# Antibody Fv design against a Planctomycetota response regulator

Target, a Planctomycetota response regulator or one domain of it: MNNILIVDDECQIREVIKFFLEKQGYRIFEASNGFKAIELCKLNEFDAVIADIYMPGMDGIKFIEELLKFSPKTKVIAISGGEQCHFFSSGLPLASAMHRGALYSLKKPINMEELLNIIKEIVVSES

Starting Fv: VH: QVQLQQPGAELVKPGASVKLSCKASGYSVLFSDMHWVKQRPGHGLEWIGEIDLRDGFTNYNEKIQKKATLTADKSSSTAFMQLSSLTSEDSAVYYCARLNRVRQDYVWGAGTTVTVSS VL: DILLTQSPAILSVSPGERVSFSCRASQSVYLRLHWYQQRTNGSPRLLIKYVNDLESGIPSRFSGSGSGTDFTLSINSVESEDIANYYCQQTYSSPLTFGSGTKLEIK

Predicted starting complex, target first:
């Protein structure tokens, strides 16, 4: 059973993603903000973390940065409301938080088949 | 199995440009970056930059004064680095290395020895 | 730029001895510190990623430890094939940087 964390302040978005992925056999955990997400990541190991980068409080950028300090191998998929973000292992430069080790970005509205394909690629690569 | 092929040597004149190739086989572009690293004789390793092989977006070491330009051609599975305005300080071995961001593993090319000689 | 200082520059040991390589970062790189081996005329070879994660195909005599600013690579019983230069690398902050290297020699 592969465990997925969804980090997004909008419960309707989390609900849609959760229902879609649960039908595919994934176990879904949820956090409405970065602080709760960090707590969950300290207590659990997730096969993937889906994080919205635009959240109130600890935004997704800061969440990814803090997560990767203690868990640099955690696989993060970022969700943005804008253009496609680029990801490098080196951590800098442009969309600064995205350069801190997130694997891939998706823009809203989320294409669920694309999301599923990325998660499958991540899970297969880990086995 | 991923393999990277680099030409072994390039002899060039000061002031010229050279375009170095790194041909990849056996990999997926989805999570792959190509890194380039310089090593002068008797010196350590110096990171030049990286390019996202899926979409060509680049990230450079800003302290290298924009000596290098990175590109990639998906149809030939080849990454390129162009070095411009060559001087003797550019004489070095230049490595390409492919990173898979999920596996966090690197495959290194054998390096191209660039000799800048008048 | 994050400076990685490796000491000593040269290590000379007898076969079968334990050896340790030091890498010190000018600021915290957390766990994003990696170790490479480079034999004469060879390409760099990743040994250990994220401080202590041994790369596939690397002998178990290699190990890593540390965090933050101070890191150690160890070989618990040196073999002749281990003659090489060893480099640490940080991937916490751009530009990526490598240490100055430590050369391992066998007496």

The site spanned target residues L68 to K75, rich in lysine, the stretch from A97 to Y104, and a helix bearing I118, E121, I122 and S125. At the start, the light chain lay mainly against target K69, P72 and K73, CDR-H3 reached target K75 and L103, and CDR-H1 met the helix. CDR-H2 extended toward target H86.

All structures and effects of edits were inferred by computation, not measured. Each mutant was made from the best design so far, called the current lead, and compared with it. Numbering is sequential along each chain.

## The heavy-chain loops and CDR-L1

Per the model, binding after heavy-chain L30R and R54D moved neither up nor down from the starting design. In CDR-H1, arginine kept leucine's contacts with target Y104, I118 and E121 and added a salt bridge to E121. In CDR-H2, the short aspartate only grazed target Y104, where arginine had rested. A gain may have offset a loss, or neither mattered much. Neither edit was kept.

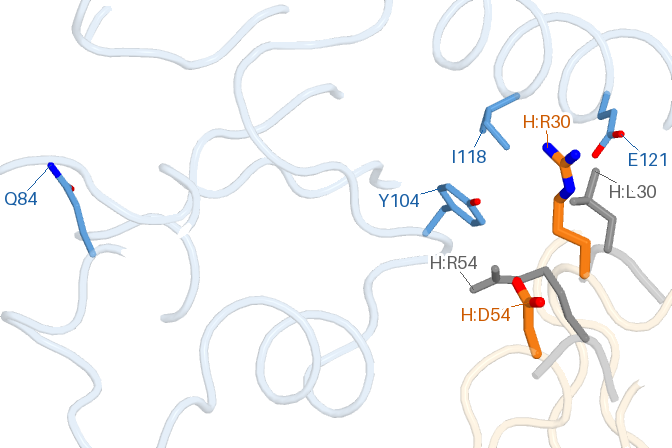
Heavy-chain L30R and R54D near target Y104, I118 and E121, with old side chains gray, new ones orange and target residues blue. The close-ups each come from a single predicted structure, whose polar contacts are dashed; the text follows the consensus of the predictions, so the two can differ.

With heavy-chain L99F and light-chain Y30N, predicted binding came out far weaker than for the current lead. The CDR-H3 leucine had made no lasting contact, while the CDR-L1 tyrosine had lain against target K69. The mutant could not be placed reliably, so its contacts offered no explanation, and it was dropped.

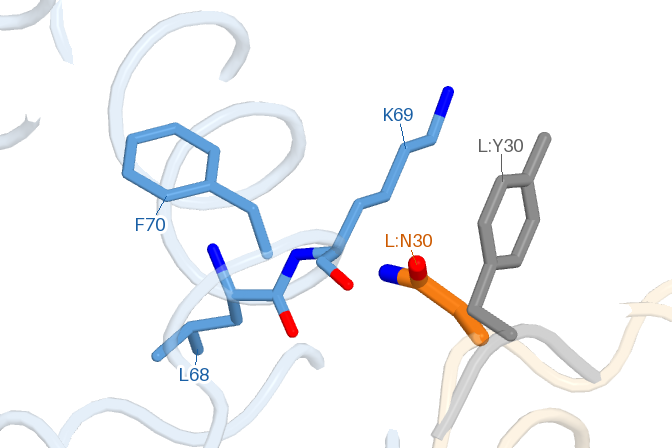
Light-chain Y30N, laid onto the earlier pose, near target L68, K69 and F70.

When heavy-chain D33N and F57Y were introduced, the prediction showed steady binding. Heavy-chain position 33 had no regular partner before or after, and the CDR-H2 ring traded target H86 for A95. That ring seemed to tolerate a change of neighbor, and the current lead stood.

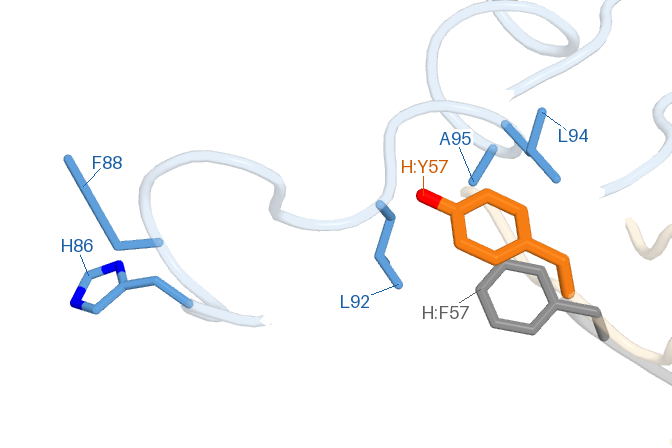
Heavy-chain F57Y with target H86, F88 and A95.

Once heavy-chain D33V and light-chain R32Y were present, the binder's modelled hold tightened. The CDR-L1 arginine had hydrogen-bonded to the backbone of target R100. Tyrosine instead bonded to the backbone of target L68 and lay against L68 and P72, nonpolar surfaces suited to a ring. The pose shifted: heavy-chain R101 moved its hydrogen bond from the backbone of target L103 to that of A102, and heavy-chain F31 left target I118. The new valine made no lasting contact, so tyrosine was the likelier contributor, though it was never tested alone. Both edits were carried forward.

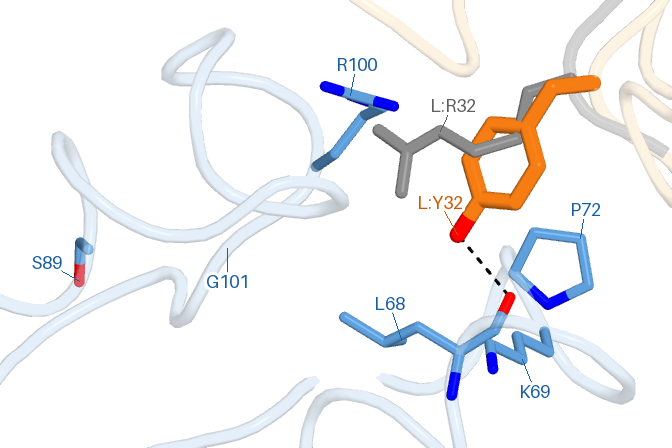
Light-chain R32Y with target L68, P72 and R100.

After heavy-chain V29F and L30R, computed binding stayed level with the current lead. Neither valine nor phenylalanine engaged the target. Arginine again preserved leucine's contacts and paired with target E121, suggesting that this salt bridge added little in this setting. The pair was not adopted.

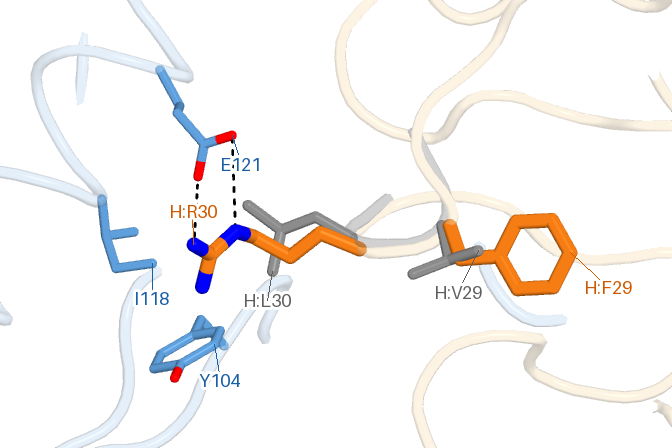
Heavy-chain V29F and L30R near target Y104, I118 and E121.

## CDR-H3, the light-chain loops and their neighbors

With heavy-chain L99W and light-chain S93R, binding came out weaker in the prediction. Tryptophan reached target M98, whereas leucine had lacked a partner, and the CDR-L3 arginine leaned on target P93, which serine had only brushed. In the shifted pose, heavy-chain Q104 bonded to the backbone of target K73, while heavy-chain L30 lost target I118. The larger side chains may have gained contacts at the expense of overall fit. Both were discarded.

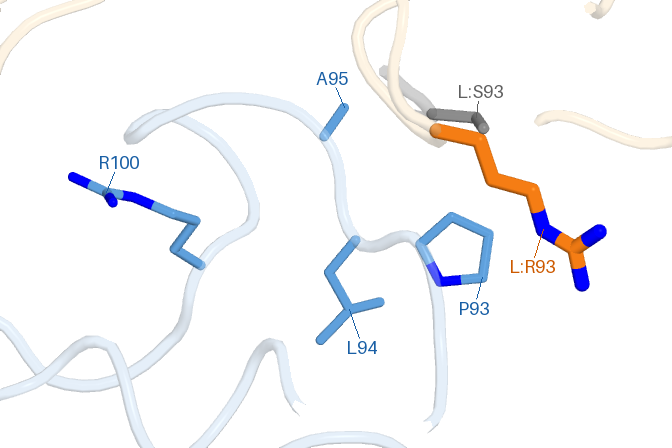
Light-chain S93R with target P93, L94 and A95.

Introducing heavy-chain F31Q and light-chain L31F gave much looser predicted binding and no dependable pose. The original phenylalanine had covered target L103 and E121, and the leucine had met target P72. Polar glutamine may have given up useful packing, or the new ring may have crowded the proline. The current lead stayed.

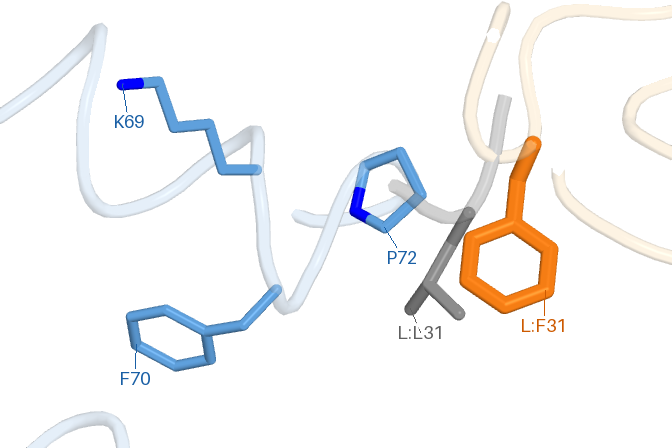
Light-chain L31F beside target K69, F70 and P72.

With heavy-chain E50R, I51Q and L99H and light-chain Y32L in place, the expected hold loosened sharply. None of these heavy-chain positions had consistently touched the target, but leucine lacked the ring and hydroxyl of the tyrosine that had engaged target L68 and P72. Without a credible pose, that loss could not be separated from the charge reversal or the other edits. None was retained.

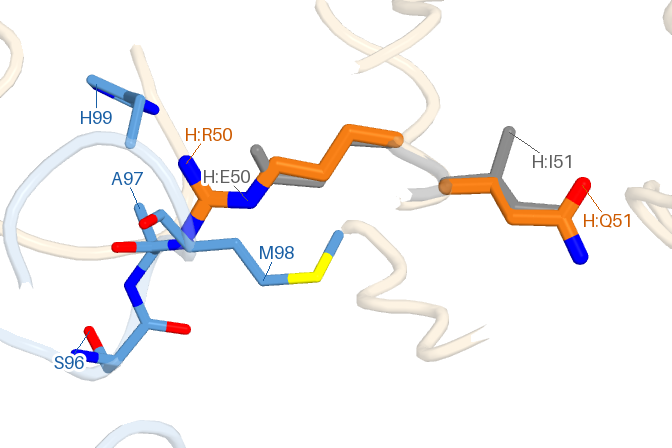
Heavy-chain E50R and I51Q, laid onto the earlier pose, near target A97, M98 and H99.

Per the model, binding after heavy-chain V102N and light-chain D53G moved downward. Valine had nestled among target K75, L103, I122 and S125, and the CDR-L2 aspartate had formed a salt bridge with target K73. The mutant adopted a different pose, with a backbone hydrogen bond from the asparagine to target E45 and the glycine just reaching target R27. Removing a nonpolar anchor and a charge pair together probably disfavored the original site. The mutant was set aside.

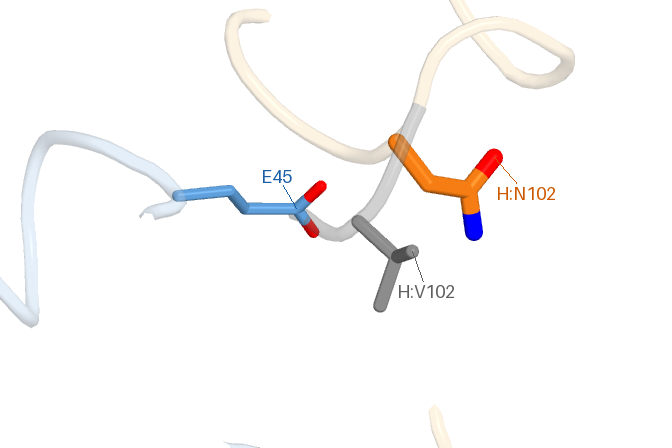
Heavy-chain V102N near target E45, with the old binder laid onto the new pose.

With heavy-chain V102W and light-chain Y50D, computed binding came out far weaker, and the current lead remained. Tryptophan may have been too large for valine's place by target L103 and I122. Aspartate, though opposite in charge to target K73, removed a ring that had rested on that lysine and target P72. No trustworthy pose emerged to test either reading.

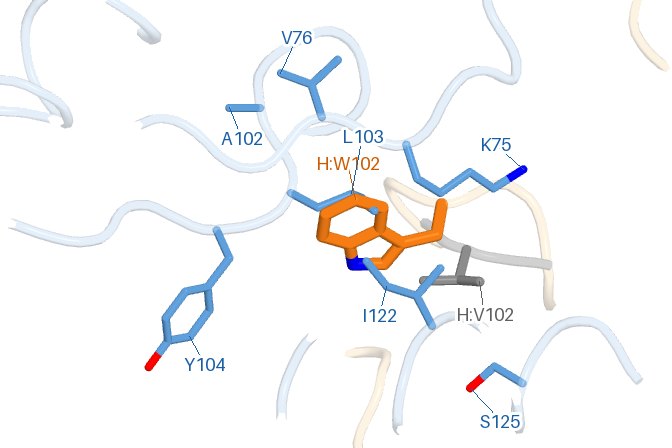
Heavy-chain V102W, laid onto the earlier pose, among target K75, L103, I122 and S125.

When heavy-chain L30R and Q104D were introduced, the prediction showed tighter binding. Arginine paired with target E121 and kept Y104, though not leucine's contact with I118. In CDR-H3, aspartate formed a salt bridge with target K75, where glutamine had had no stable partner. As the pose shifted, heavy-chain R101 gained hydrogen bonds with target K75 and the L103 backbone, and heavy-chain D55 lost one to target H86. Earlier mutants carrying the same arginine had been neutral, which pointed to the aspartate or the combination. Both edits entered the current lead.

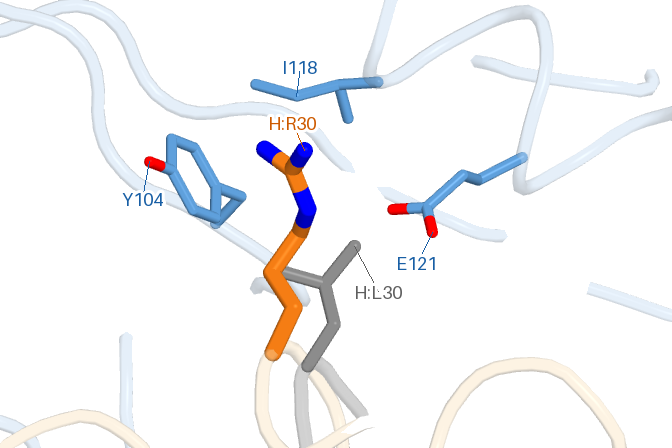
Heavy-chain L30R with target Y104, I118 and E121.

## CDR-L1 and the contacts with charged target residues

Once heavy-chain D52N and light-chain Y32W were present, the modelled hold was about unchanged. Tryptophan reproduced tyrosine's bond to the target L68 backbone and its packing against L68 and P72, so either aromatic donor seemed to serve. Heavy-chain position 52 remained unengaged, and a shift in pose cost heavy-chain R101 its bond to target L103. The edits were not kept.

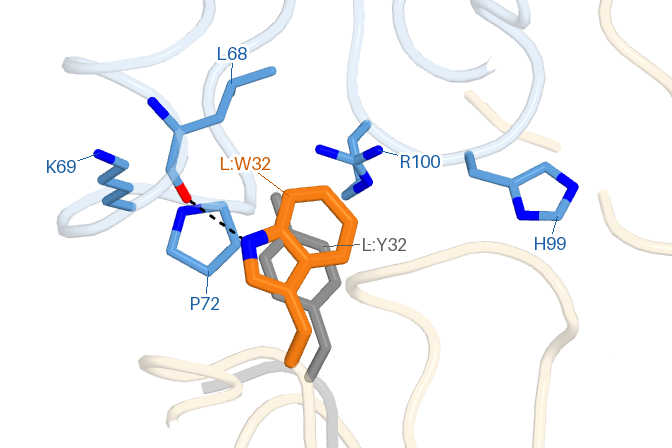
Light-chain Y32W with target L68, P72 and H99.

After heavy-chain R30K and light-chain Y32W, predicted binding moved neither up nor down. Lysine kept the salt bridge to target E121 but lost Y104, and tryptophan again matched tyrosine's contacts. The pose shifted, taking heavy-chain V102 off target I122. Either positive side chain appeared acceptable opposite the glutamate, and the current lead stood.

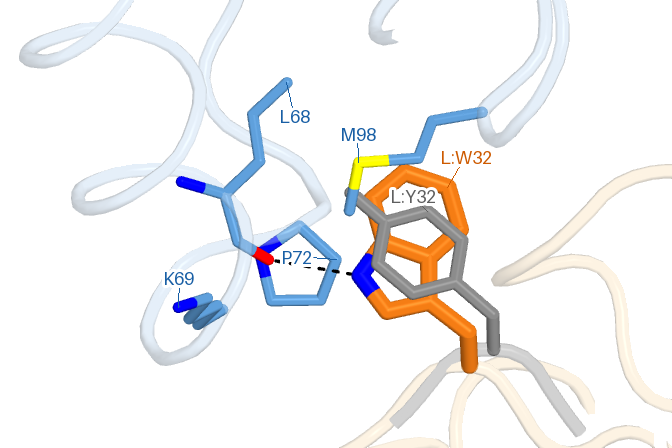
Light-chain Y32W with target L68, P72 and M98.

With heavy-chain S28H and D104Q and light-chain D53W and S94Y, modelled binding came out far weaker. The serines had made little or no contact, but the aspartates had paired with target K75 and K73. Losing both acids beside these lysines was a plausible cause, although added bulk could also have contributed and the pose was unresolved. The mutant was dropped.

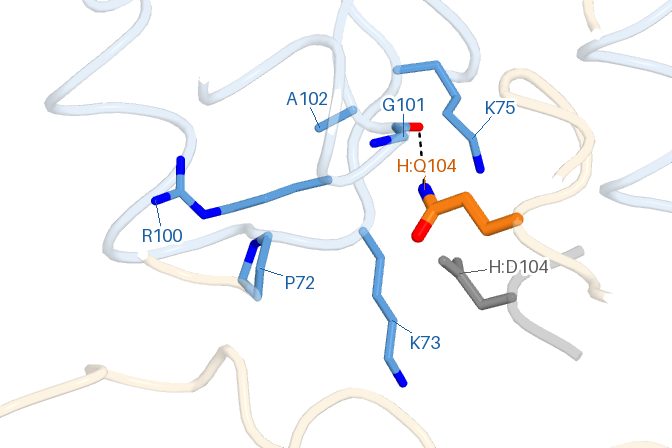
Heavy-chain D104Q near target K73, K75 and A102.

## CDR-H2 and the surrounding loops

Introducing heavy-chain V29F, D52H, R54D and L99E gave tighter predicted binding. Glutamate formed a salt bridge with target R100, where leucine had been idle, and histidine newly grazed the same arginine. Aspartate gave up the contact with target Y104, and phenylalanine, like valine, found no partner. The shifted pose brought heavy-chain W47 onto target H99 and light-chain Y92 onto target M98. Heavy-chain R101, however, lost its bond to target L103 and approached the like charge of R100.

Charge pairing may explain why this mutant fared better than those with rings at heavy-chain position 99, but no edit there was isolated. All four edits were carried forward.

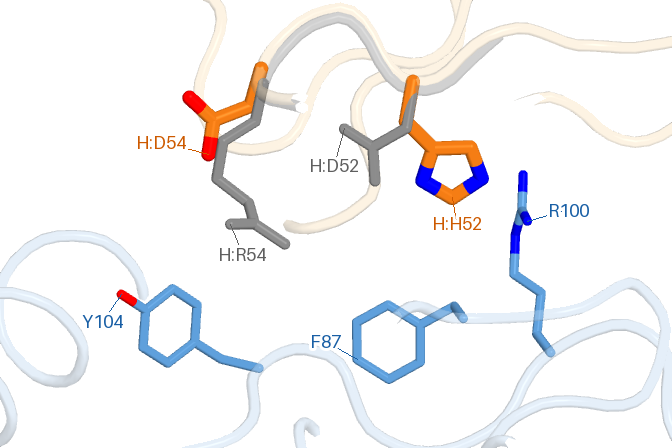
Heavy-chain D52H and R54D with target F87, R100 and Y104.

With heavy-chain F57R and light-chain S93P in place, the expected hold stayed about the same. Arginine lost phenylalanine's contact with target F88, while proline skimmed target A97 and H99 as serine had. Heavy-chain V102 picked up target S125. The CDR-H2 ring appeared dispensable, but neither edit was adopted.

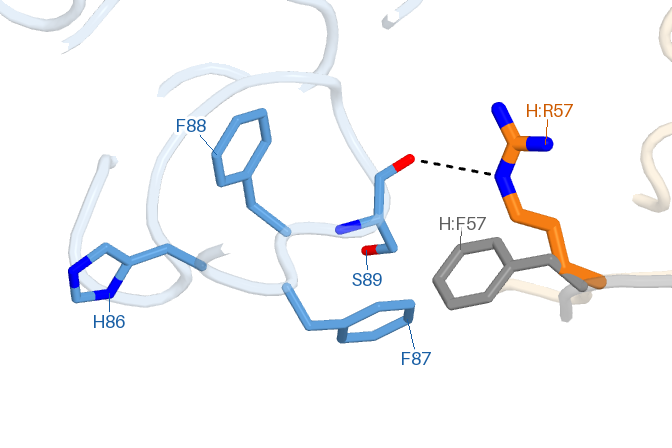
Heavy-chain F57R near target H86, F87 and F88.

Per the model, binding after heavy-chain R30L, H52D and D104Q and light-chain Y32R moved steeply downward. These returns to the starting residues removed the salt-bridge partners of target E121 and K75, the histidine near target R100, and the ring against target L68, P72 and M98. The combined loss probably mattered, but no reliable pose remained and the cost could not be divided among the edits. The current lead stayed.

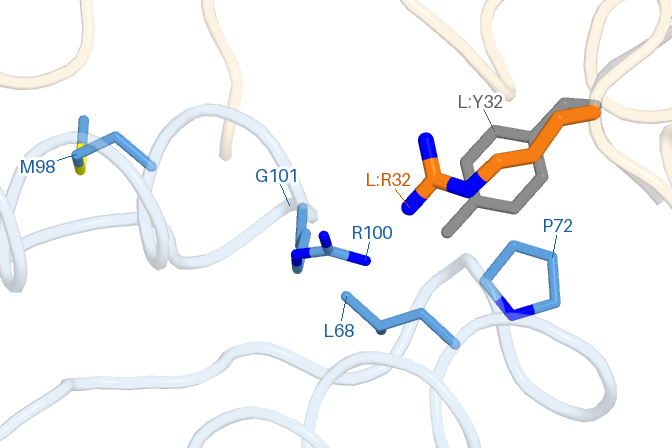
Light-chain Y32R with target L68, P72 and M98.

## The whole interface

The best design combined heavy-chain V29F, L30R, D33V, D52H, R54D, L99E and Q104D with light-chain R32Y. Its predicted binding was far stronger than the start's, and its interface was modelled with confidence.

Final Fv: VH: QVQLQQPGAELVKPGASVKLSCKASGYSFRFSVMHWVKQRPGHGLEWIGEIHLDDGFTNYNEKIQKKATLTADKSSSTAFMQLSSLTSEDSAVYYCARENRVRDDYVWGAGTTVTVSS VL: DILLTQSPAILSVSPGERVSFSCRASQSVYLYLHWYQQRTNGSPRLLIKYVNDLESGIPSRFSGSGSGTDFTLSINSVESEDIANYYCQQTYSSPLTFGSGTKLEIK

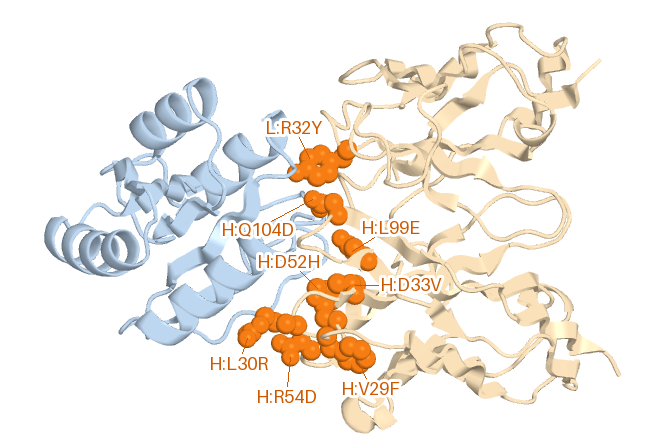
The final complex, with the target pale blue, the binder pale orange and side chains that differ from the start as orange spheres.

The predictions favored acids facing the target's basic residues: heavy-chain D104 at target K75, heavy-chain E99 and E50 at target R100, and light-chain D53 at target K73. Target E121 accepted arginine or lysine at heavy-chain position 30, although that pairing showed no clear benefit of its own.

They also favored an aromatic hydrogen-bond donor, tyrosine or tryptophan, at light-chain position 32, with light-chain Y30, L31 and Y50 covering target K69 to K73. Nonpolar heavy-chain F31 and compact V102 met target L103 and the adjacent helix, while heavy-chain R101 supplied hydrogen bonds. Heavy-chain position 57 tolerated variety.

Mutants fared worse in the predictions when they removed the lysine-facing acids, put a ring at heavy-chain position 99, made heavy-chain V102 polar or bulky, or replaced heavy-chain F31 or light-chain Y30, Y32 or Y50 with nonaromatic residues. Each of these cautions rested on edits made in combination.